User: The target is a DUF982 domain-containing protein from Phyllobacteriaceae: MNRGYFSPPVTVALLIDRVGVYRNVLSAEEAARLLVGYWPKKGRAKRFAAMRACLEVGEGRADAKVARAAFIAAVHEAEIYVKD

The starting design is a 94-residue minibinder: SRPRRPIFDLLRVVLRLAAEEAEALLAALPLSEEEREEEAQEILDELQKYFARLSKKGIENEGLYSEEDFEEIVRNAEEIVRRKREERARRAAQ

Here is the predicted structure of the unmutated complex.
């Protein structure tokens, strides 16, 4: 298993159980959990691409940078705020 | 003690089931690639509620699931796909 550590991490603001929380996403593994379990209902096309990229990283077929870029694109499509 | 399944095994199953549902719809009706992905997203949204409940048990702390938890997740995902097929059939009959 490859966790796919992000360099740097991606910090996002998510709505979990109707509460806004910041999540510091350190890896493709953590990104996959958010994509599956805590994603909003909008911004869907890039959600799948990000999930696929994270899987490729976890199986050792892609660099973590690929999943990081795909995750950020999905975050932007879903209008999730990224903290600077 | 008991082996645990990583989140990537779950992701593989979820992506497979979503793709299979989209393929089934294509066989029944002509759909664009965008429409197929939208149907797959509905499956993921249904699973999201279930996955959130699992995180309450602390299963996500290590990114692993017990074999029993994993089997339960797969059963629920397959049931969601079955229910959506029935719902579509019911709407088509109206």

How does it sit?

Expert: Every structure and outcome here is computed from modelled interfaces rather than measured. The binder's first helix lays F8, L11 and L15 across a largely hydrophobic patch around target M51, C54 and L55. Its second helix meets target V36, W39, R44, R47 and F48 through packing and polar bonds.

User: Take L to A at position 11, V to G at 14 and Q to F at 41.

Expert: L11 packs against target M51 and L55, V14 grazes M51, and Q41 contacts R44, R47 and F48. The candidate scores below the reference, meaning the best design so far. It cannot be placed reliably, so the cause is unclear.

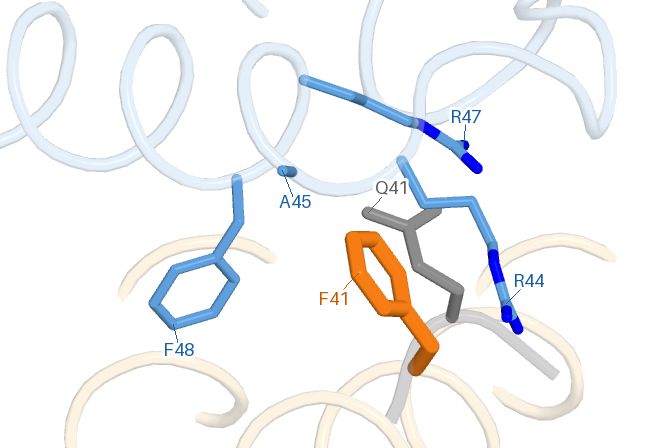
Q to F at position 41 is shown near target R44, R47 and F48, with the old side chain gray, the new orange and the target blue. Dashes in these pictures mark polar contacts in a single prediction; the text follows the consensus of the predictions, so the two can differ.

User: What about L to F at position 11 with E to D at 38?

Expert: L11 sits against target M51 and L55, and E38 forms a salt bridge with R44. Predicted binding is weaker, with no dependable pose. The ring may crowd the patch, or the shorter acid may fall short.

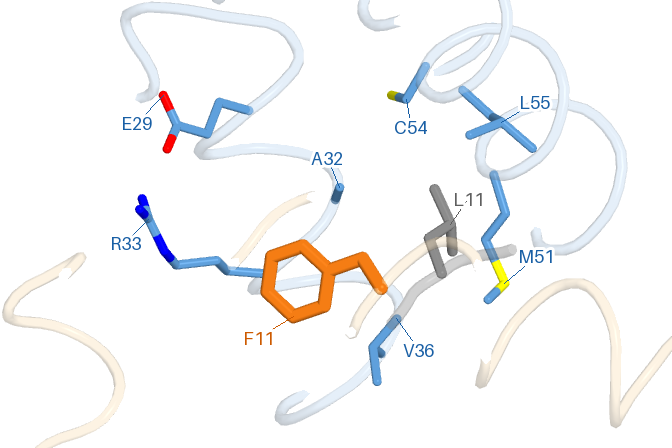
L to F at position 11 is overlaid on the earlier pose near target M51 and L55.

User: And L to A at position 15 with E to D at 42?

Expert: L15 nestles among target F48, M51, R52 and L55, while E42 brushes R44. The pair is predicted to be harmful. Its placement is uncertain, but lost leucine packing is a plausible cause.

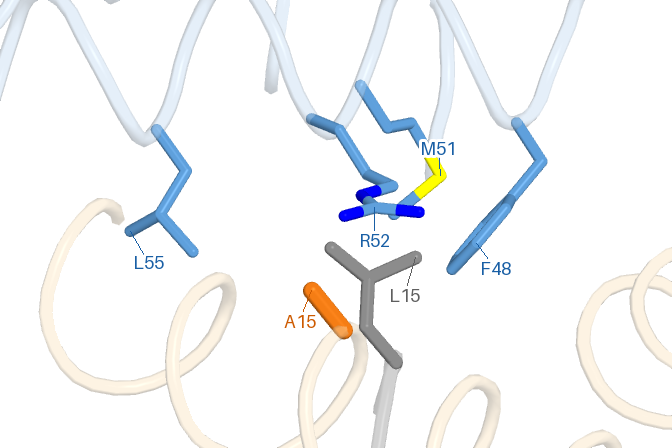
L to A at position 15 faces target F48, M51, R52 and L55.

User: How about F to E at position 8 and E to D at 37?

Expert: F8 lies against target A28, E29, C54, L55 and G58, while E37 skims A45 and F48. This is a poorer predicted binder, without a settled pose. An acid probably suits neither the nonpolar surface nor target E29.

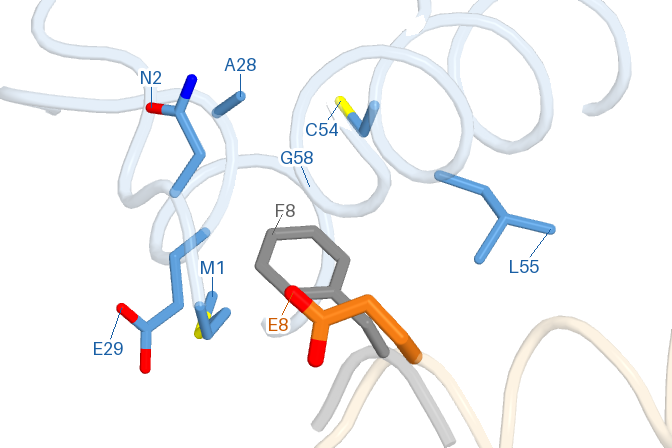
F to E at position 8 appears beside target E29, C54 and L55.

User: Suppose L to A at position 11 comes with E to K at 60.

Expert: L11 covers target M51 and L55, and loop residue E60 hardly reaches R33 and Y38. The candidate scores below the reference. No reliable pose emerges to explain it.

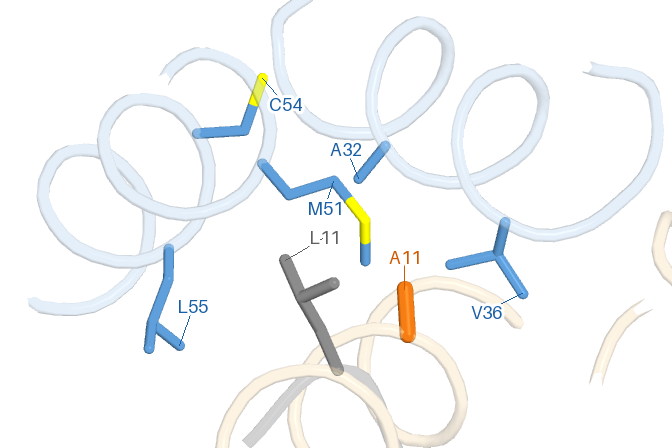
L to A at position 11 is drawn with target M51, C54 and L55.

User: What of F to L at position 8, A to G at 40 and E to Y at 42?

Expert: F8 fills the site by target C54, A40 touches F48, and E42 grazes R44. The set is predicted to be neutral and is not kept. L8 contacts target M1 and G58, G40 and Y42 hold nothing steadily, and binder E38 loses its salt bridge. Leucine may preserve enough hydrophobic character.

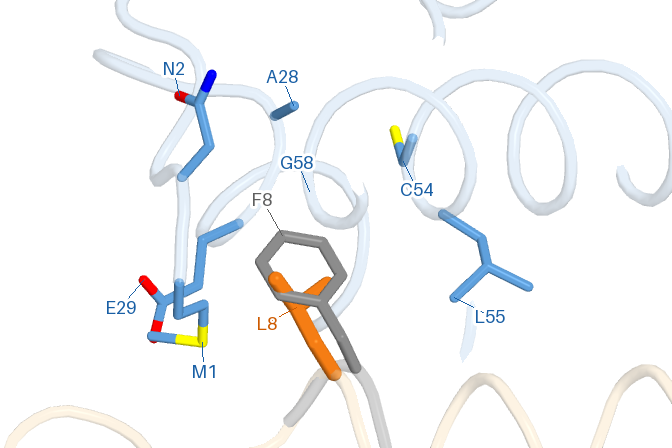
F to L at position 8 is shown near target M1 and G58.

User: And R to Q at position 12 with Q to T at 41?

Expert: R12 touches target L55 and pairs with E59, while Q41 hydrogen-bonds to R47 and the R44 backbone. These mutations are predicted to be harmless, and the reference stays. Q12 keeps target L55 and hydrogen-bonds to E59, while T41 only packs against R44, suggesting that Q41's hydrogen bonds are dispensable.

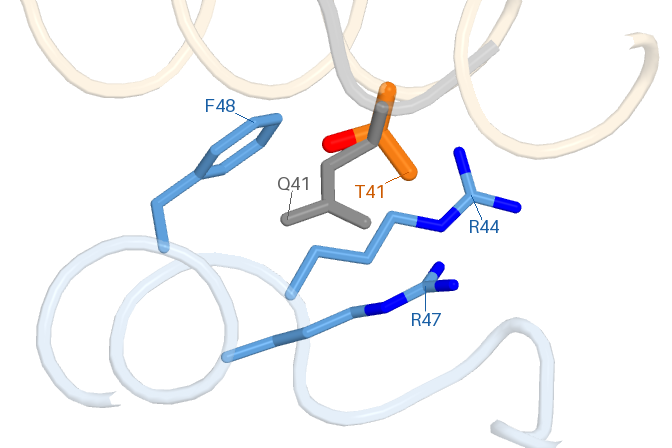
Q to T at position 41 appears with target R44, R47 and F48.

User: Combine L to A at position 11, Q to F at 41 and E to K at 60.

Expert: L11 meets target M51 and L55, Q41 meets R44, R47 and F48, and E60 is peripheral. Predicted binding is weaker. Without a trustworthy pose, no single mutation can be blamed.

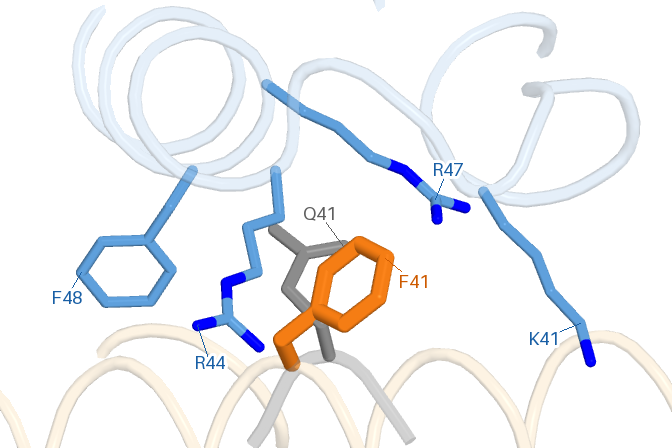
Q to F at position 41 is drawn beside target K41, R44, R47 and F48.

User: What about A to I at position 40 and I to L at 59?

Expert: A40 touches target F48, while loop residue I59 has no lasting contact. The candidate scores far above the reference and replaces it. L59 makes a backbone hydrogen bond to target R33, and L11 gains target C54, though I40 has no steady partner. The loop may seat better, but the mutations' effects cannot be separated.

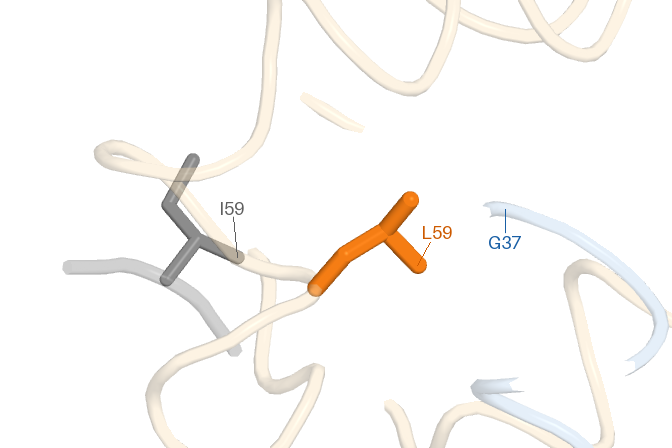
I to L at position 59 is shown near target G37, with the old binder overlaid on the new pose.

User: Take Q to A at position 48 with R to K at 91.

Expert: Q48 lies against target G37, Y38 and W39, hydrogen-bonding to R47 and the W39 backbone. R91 has no stable contact. The pair is predicted to be deleterious. A48 only grazes target V36 and R47, so the missing amide is the likely cause.

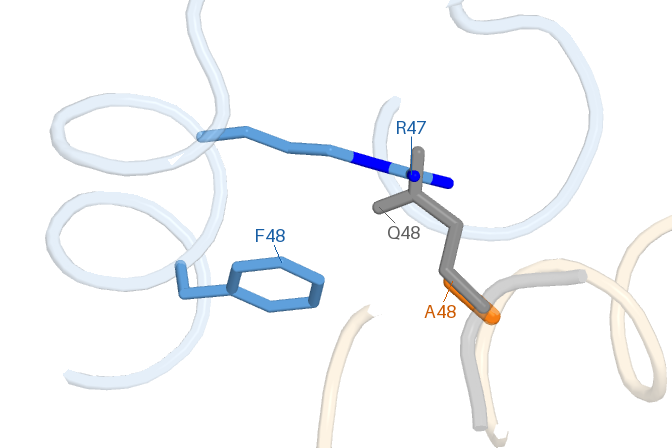
Q to A at position 48 appears near target R47 and F48, with the old binder overlaid on the new pose.

User: And L to M at position 10 with Q to S at 48?

Expert: L10 brushes target V36, and Q48 bridges W39 and R47. Predicted binding is much weaker. M10 holds no contact, and S48 skims target V36 and G37. Serine is polar but probably too short to form that bridge.

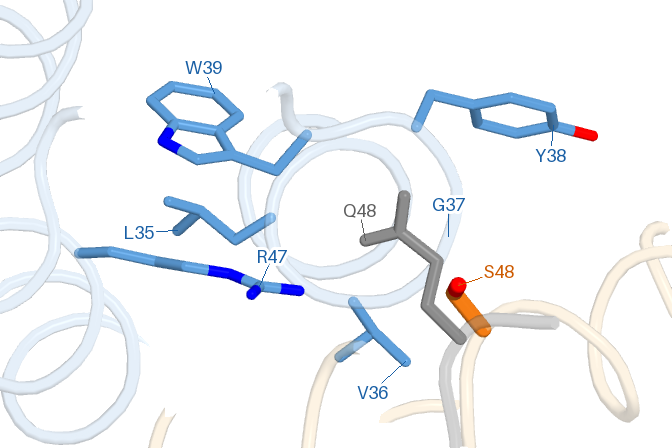
Q to S at position 48 faces target G37, W39 and R47.

User: How about A to M at position 18 and Q to L at 41?

Expert: A18 touches target F48, while Q41 rests on R44 and bonds to its backbone. This is a better predicted binder and becomes the reference. M18 and L41 pack against those same partners, although binder D45 loses its salt bridge to target R44. Added nonpolar surface may outweigh the lost polar bonds.

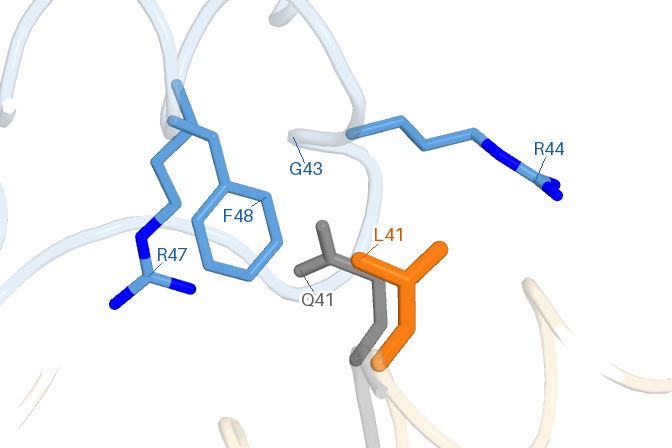
Q to L at position 41 is shown with target R44, R47 and F48.

User: What of L to N at position 10 and E to Y at 62?

Expert: L10 lightly touches target V36, as E62 does E29 and R33. The candidate scores far below the reference. It has no reliable pose, and such faint original contacts do not explain the drop.

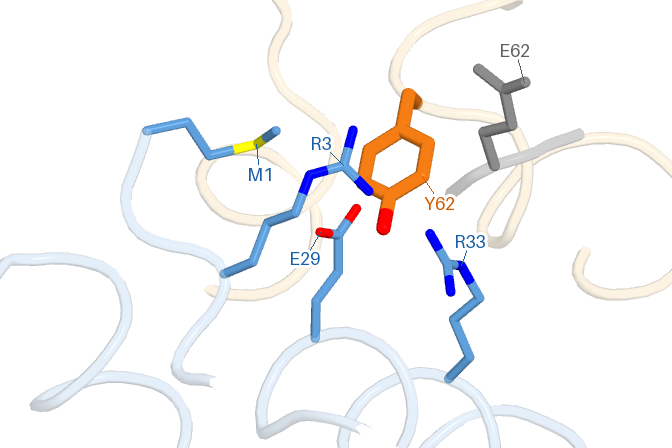
E to Y at position 62 is overlaid on the earlier pose near target R3, E29 and R33.

User: Consider R to V at position 12 with M to N at 18.

Expert: R12 engages target L55 and E59, and M18 leans on F48. The pair is predicted to be very harmful. Its placement is unresolved, but valine cannot bond to target E59, and asparagine probably suits the aromatic ring poorly.

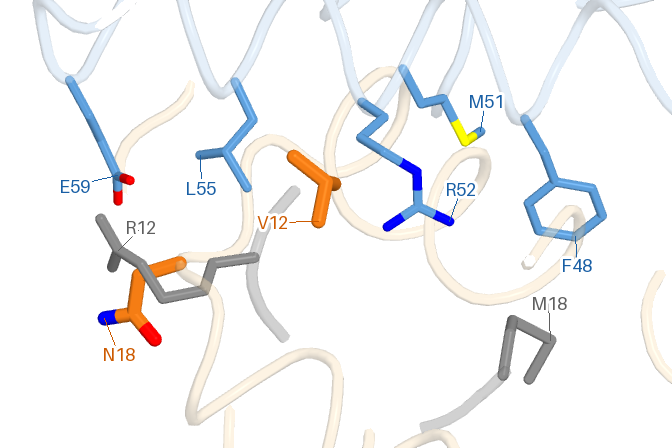
R to V at position 12 and M to N at 18 are overlaid on the earlier pose near target F48 and E59.

User: And F to Y at position 8 with L to F at 15?

Expert: F8 occupies the site around target E29 and C54, while L15 contacts M51, R52 and L55. Predicted binding is weaker. Y8 hydrogen-bonds to the backbones of target N2, R3 and E29, and F15 adds F48, but binder L11, R12 and L44 lose packing. The extra bulk may disturb the surrounding fit.

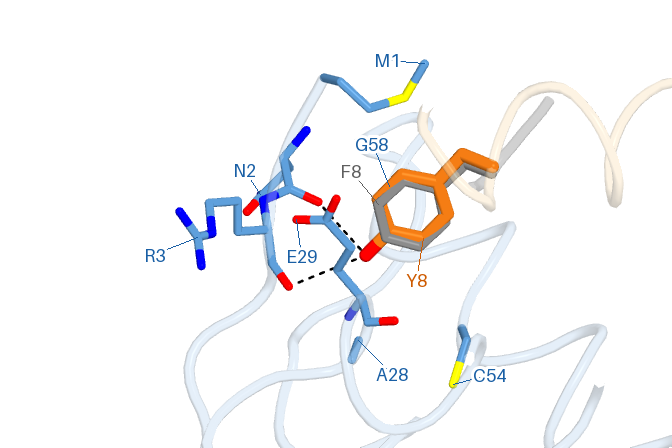
F to Y at position 8 appears beside target N2, R3 and E29.

User: Take P to G at position 6, L to A at 11 and G to E at 63.

Expert: P6 touches target M1, L11 covers M51, C54 and L55, and G63 has no regular partner. The set is predicted to be beneficial and is carried forward. G6 loses contact, A11 grazes target V36 and M51, and E63 brushes R33. Meanwhile binder I7, F8 and V14 gain target V36, A32 and M51, respectively. Alanine at 11 featured in earlier losses, so this repacking may depend on the other mutations present.

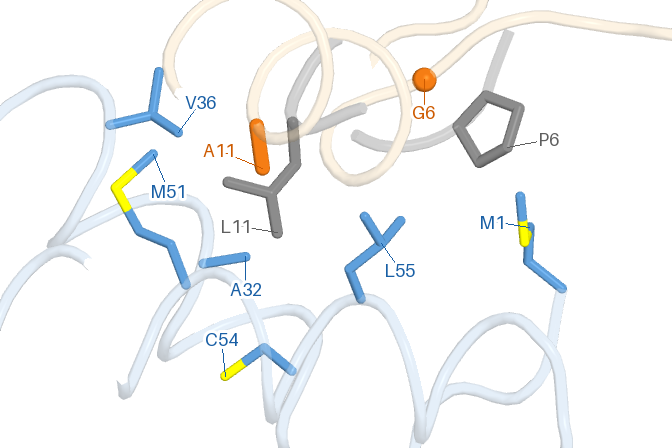
L to A at position 11 and P to G at 6 are shown with target M1, V36 and M51.

User: What about D to K at position 9, E to R at 37 and L to A at 44?

Expert: D9 has no steady contact, E37 now pairs with target R44, and L44 packs against R47 and F48. This is a much poorer predicted binder. K9 and R37 find no partner, and A44 keeps only target F48. Charge reversal and reduced packing probably both contribute.

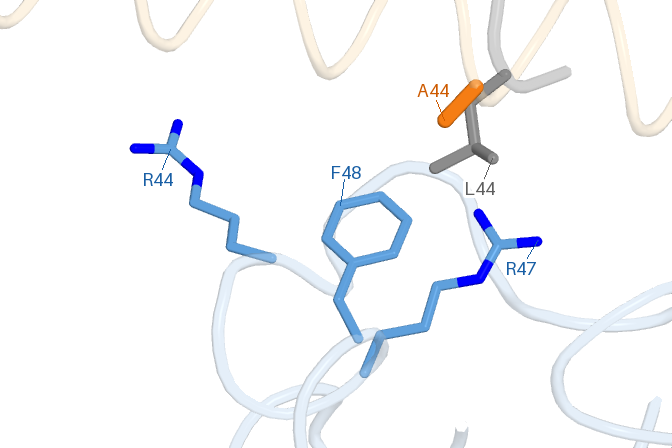
L to A at position 44 faces target R44, R47 and F48.

User: And E to I at position 37 with L to V at 44?

Expert: Again, E37 holds target R44, and L44 meets R47 and F48. The candidate scores below the reference. The binder shifts, putting I37 on target F48 and V44 on M51, which suggests the original pair helps position the second helix.

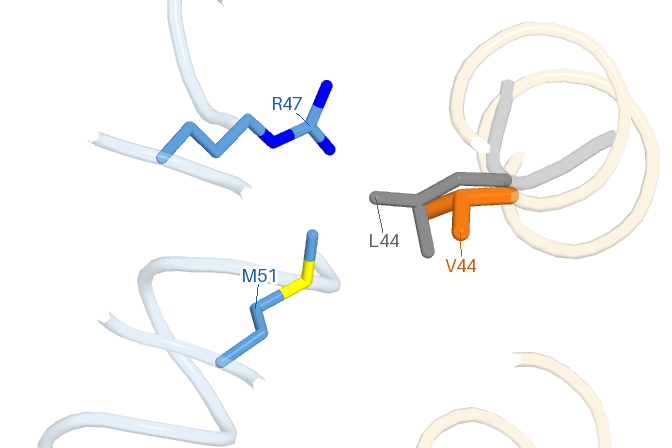
L to V at position 44 appears near target R47 and M51, with the old binder overlaid on the new pose.

User: How about R to Q at position 12 with F to Y at 51?

Expert: R12 contacts target L55 and E59, and F51 rests on V36. Predicted binding is far weaker. The pose moves, with Q12 on target M1 and Y51 on V36 and G37. Glutamine at 12 was tolerated earlier, which casts suspicion on the added hydroxyl, though the background differs.

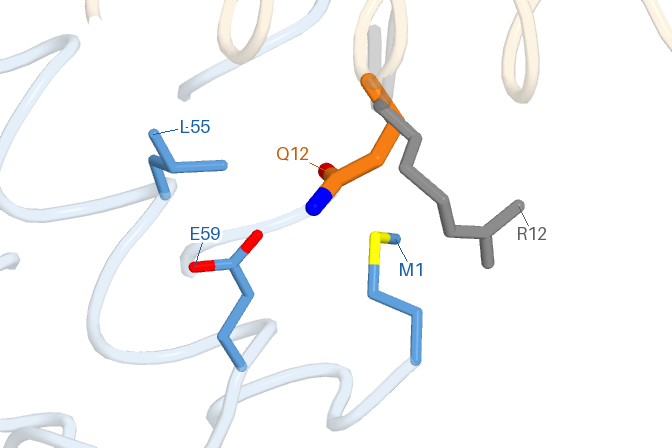
R to Q at position 12 is shown near target M1, L55 and E59, with the old binder overlaid on the new pose.

User: Which design comes out best?

Expert: The best predicted binder is: SRPRRGIFDLARVVLRLMAEEAEALLAALPLSEEEREEEILEILDELQKYFARLSKKGLENEELYSEEDFEEIVRNAEEIVRRKREERARRAAQ

It carries G6, A11, M18, I40, L41, L59 and E63, scores far above the start, and has a confidently modelled interface.

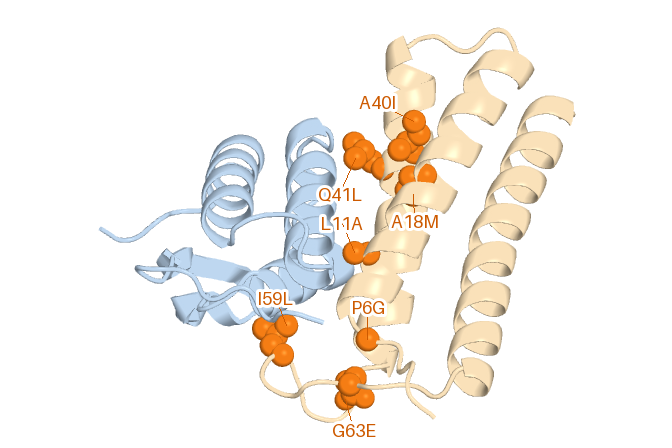
The final complex shows the target in pale blue and the binder in pale orange, with mutated side chains as orange spheres.

User: What does this target want from a binder?

Expert: The predictions favor a hydrophobic face on the first helix: I7 by target A32 and V36, F8 by C54 and L55, and V14, L15 and M18 over M51 and F48. At its edge, R12 pairs with target E59.

On the second helix, they favor glutamine at 48 to reach target W39 and R47, an acid at 37 and nonpolar residues at 40 and 41 around target R44, leucine at 44 against target R47 and F48, and phenylalanine at 51 on target V36. In the loop, L59 packs against target I16, R23, L34 and Y38.

Because mutations came in groups, the warnings are inferences. The predictions discourage shortening binder residues 15, 44 or 48, placing an acid at 8, removing the acid at 37, and swapping the interface phenylalanines for tyrosine. The preferred size at position 11 appears to depend on the rest of the binder.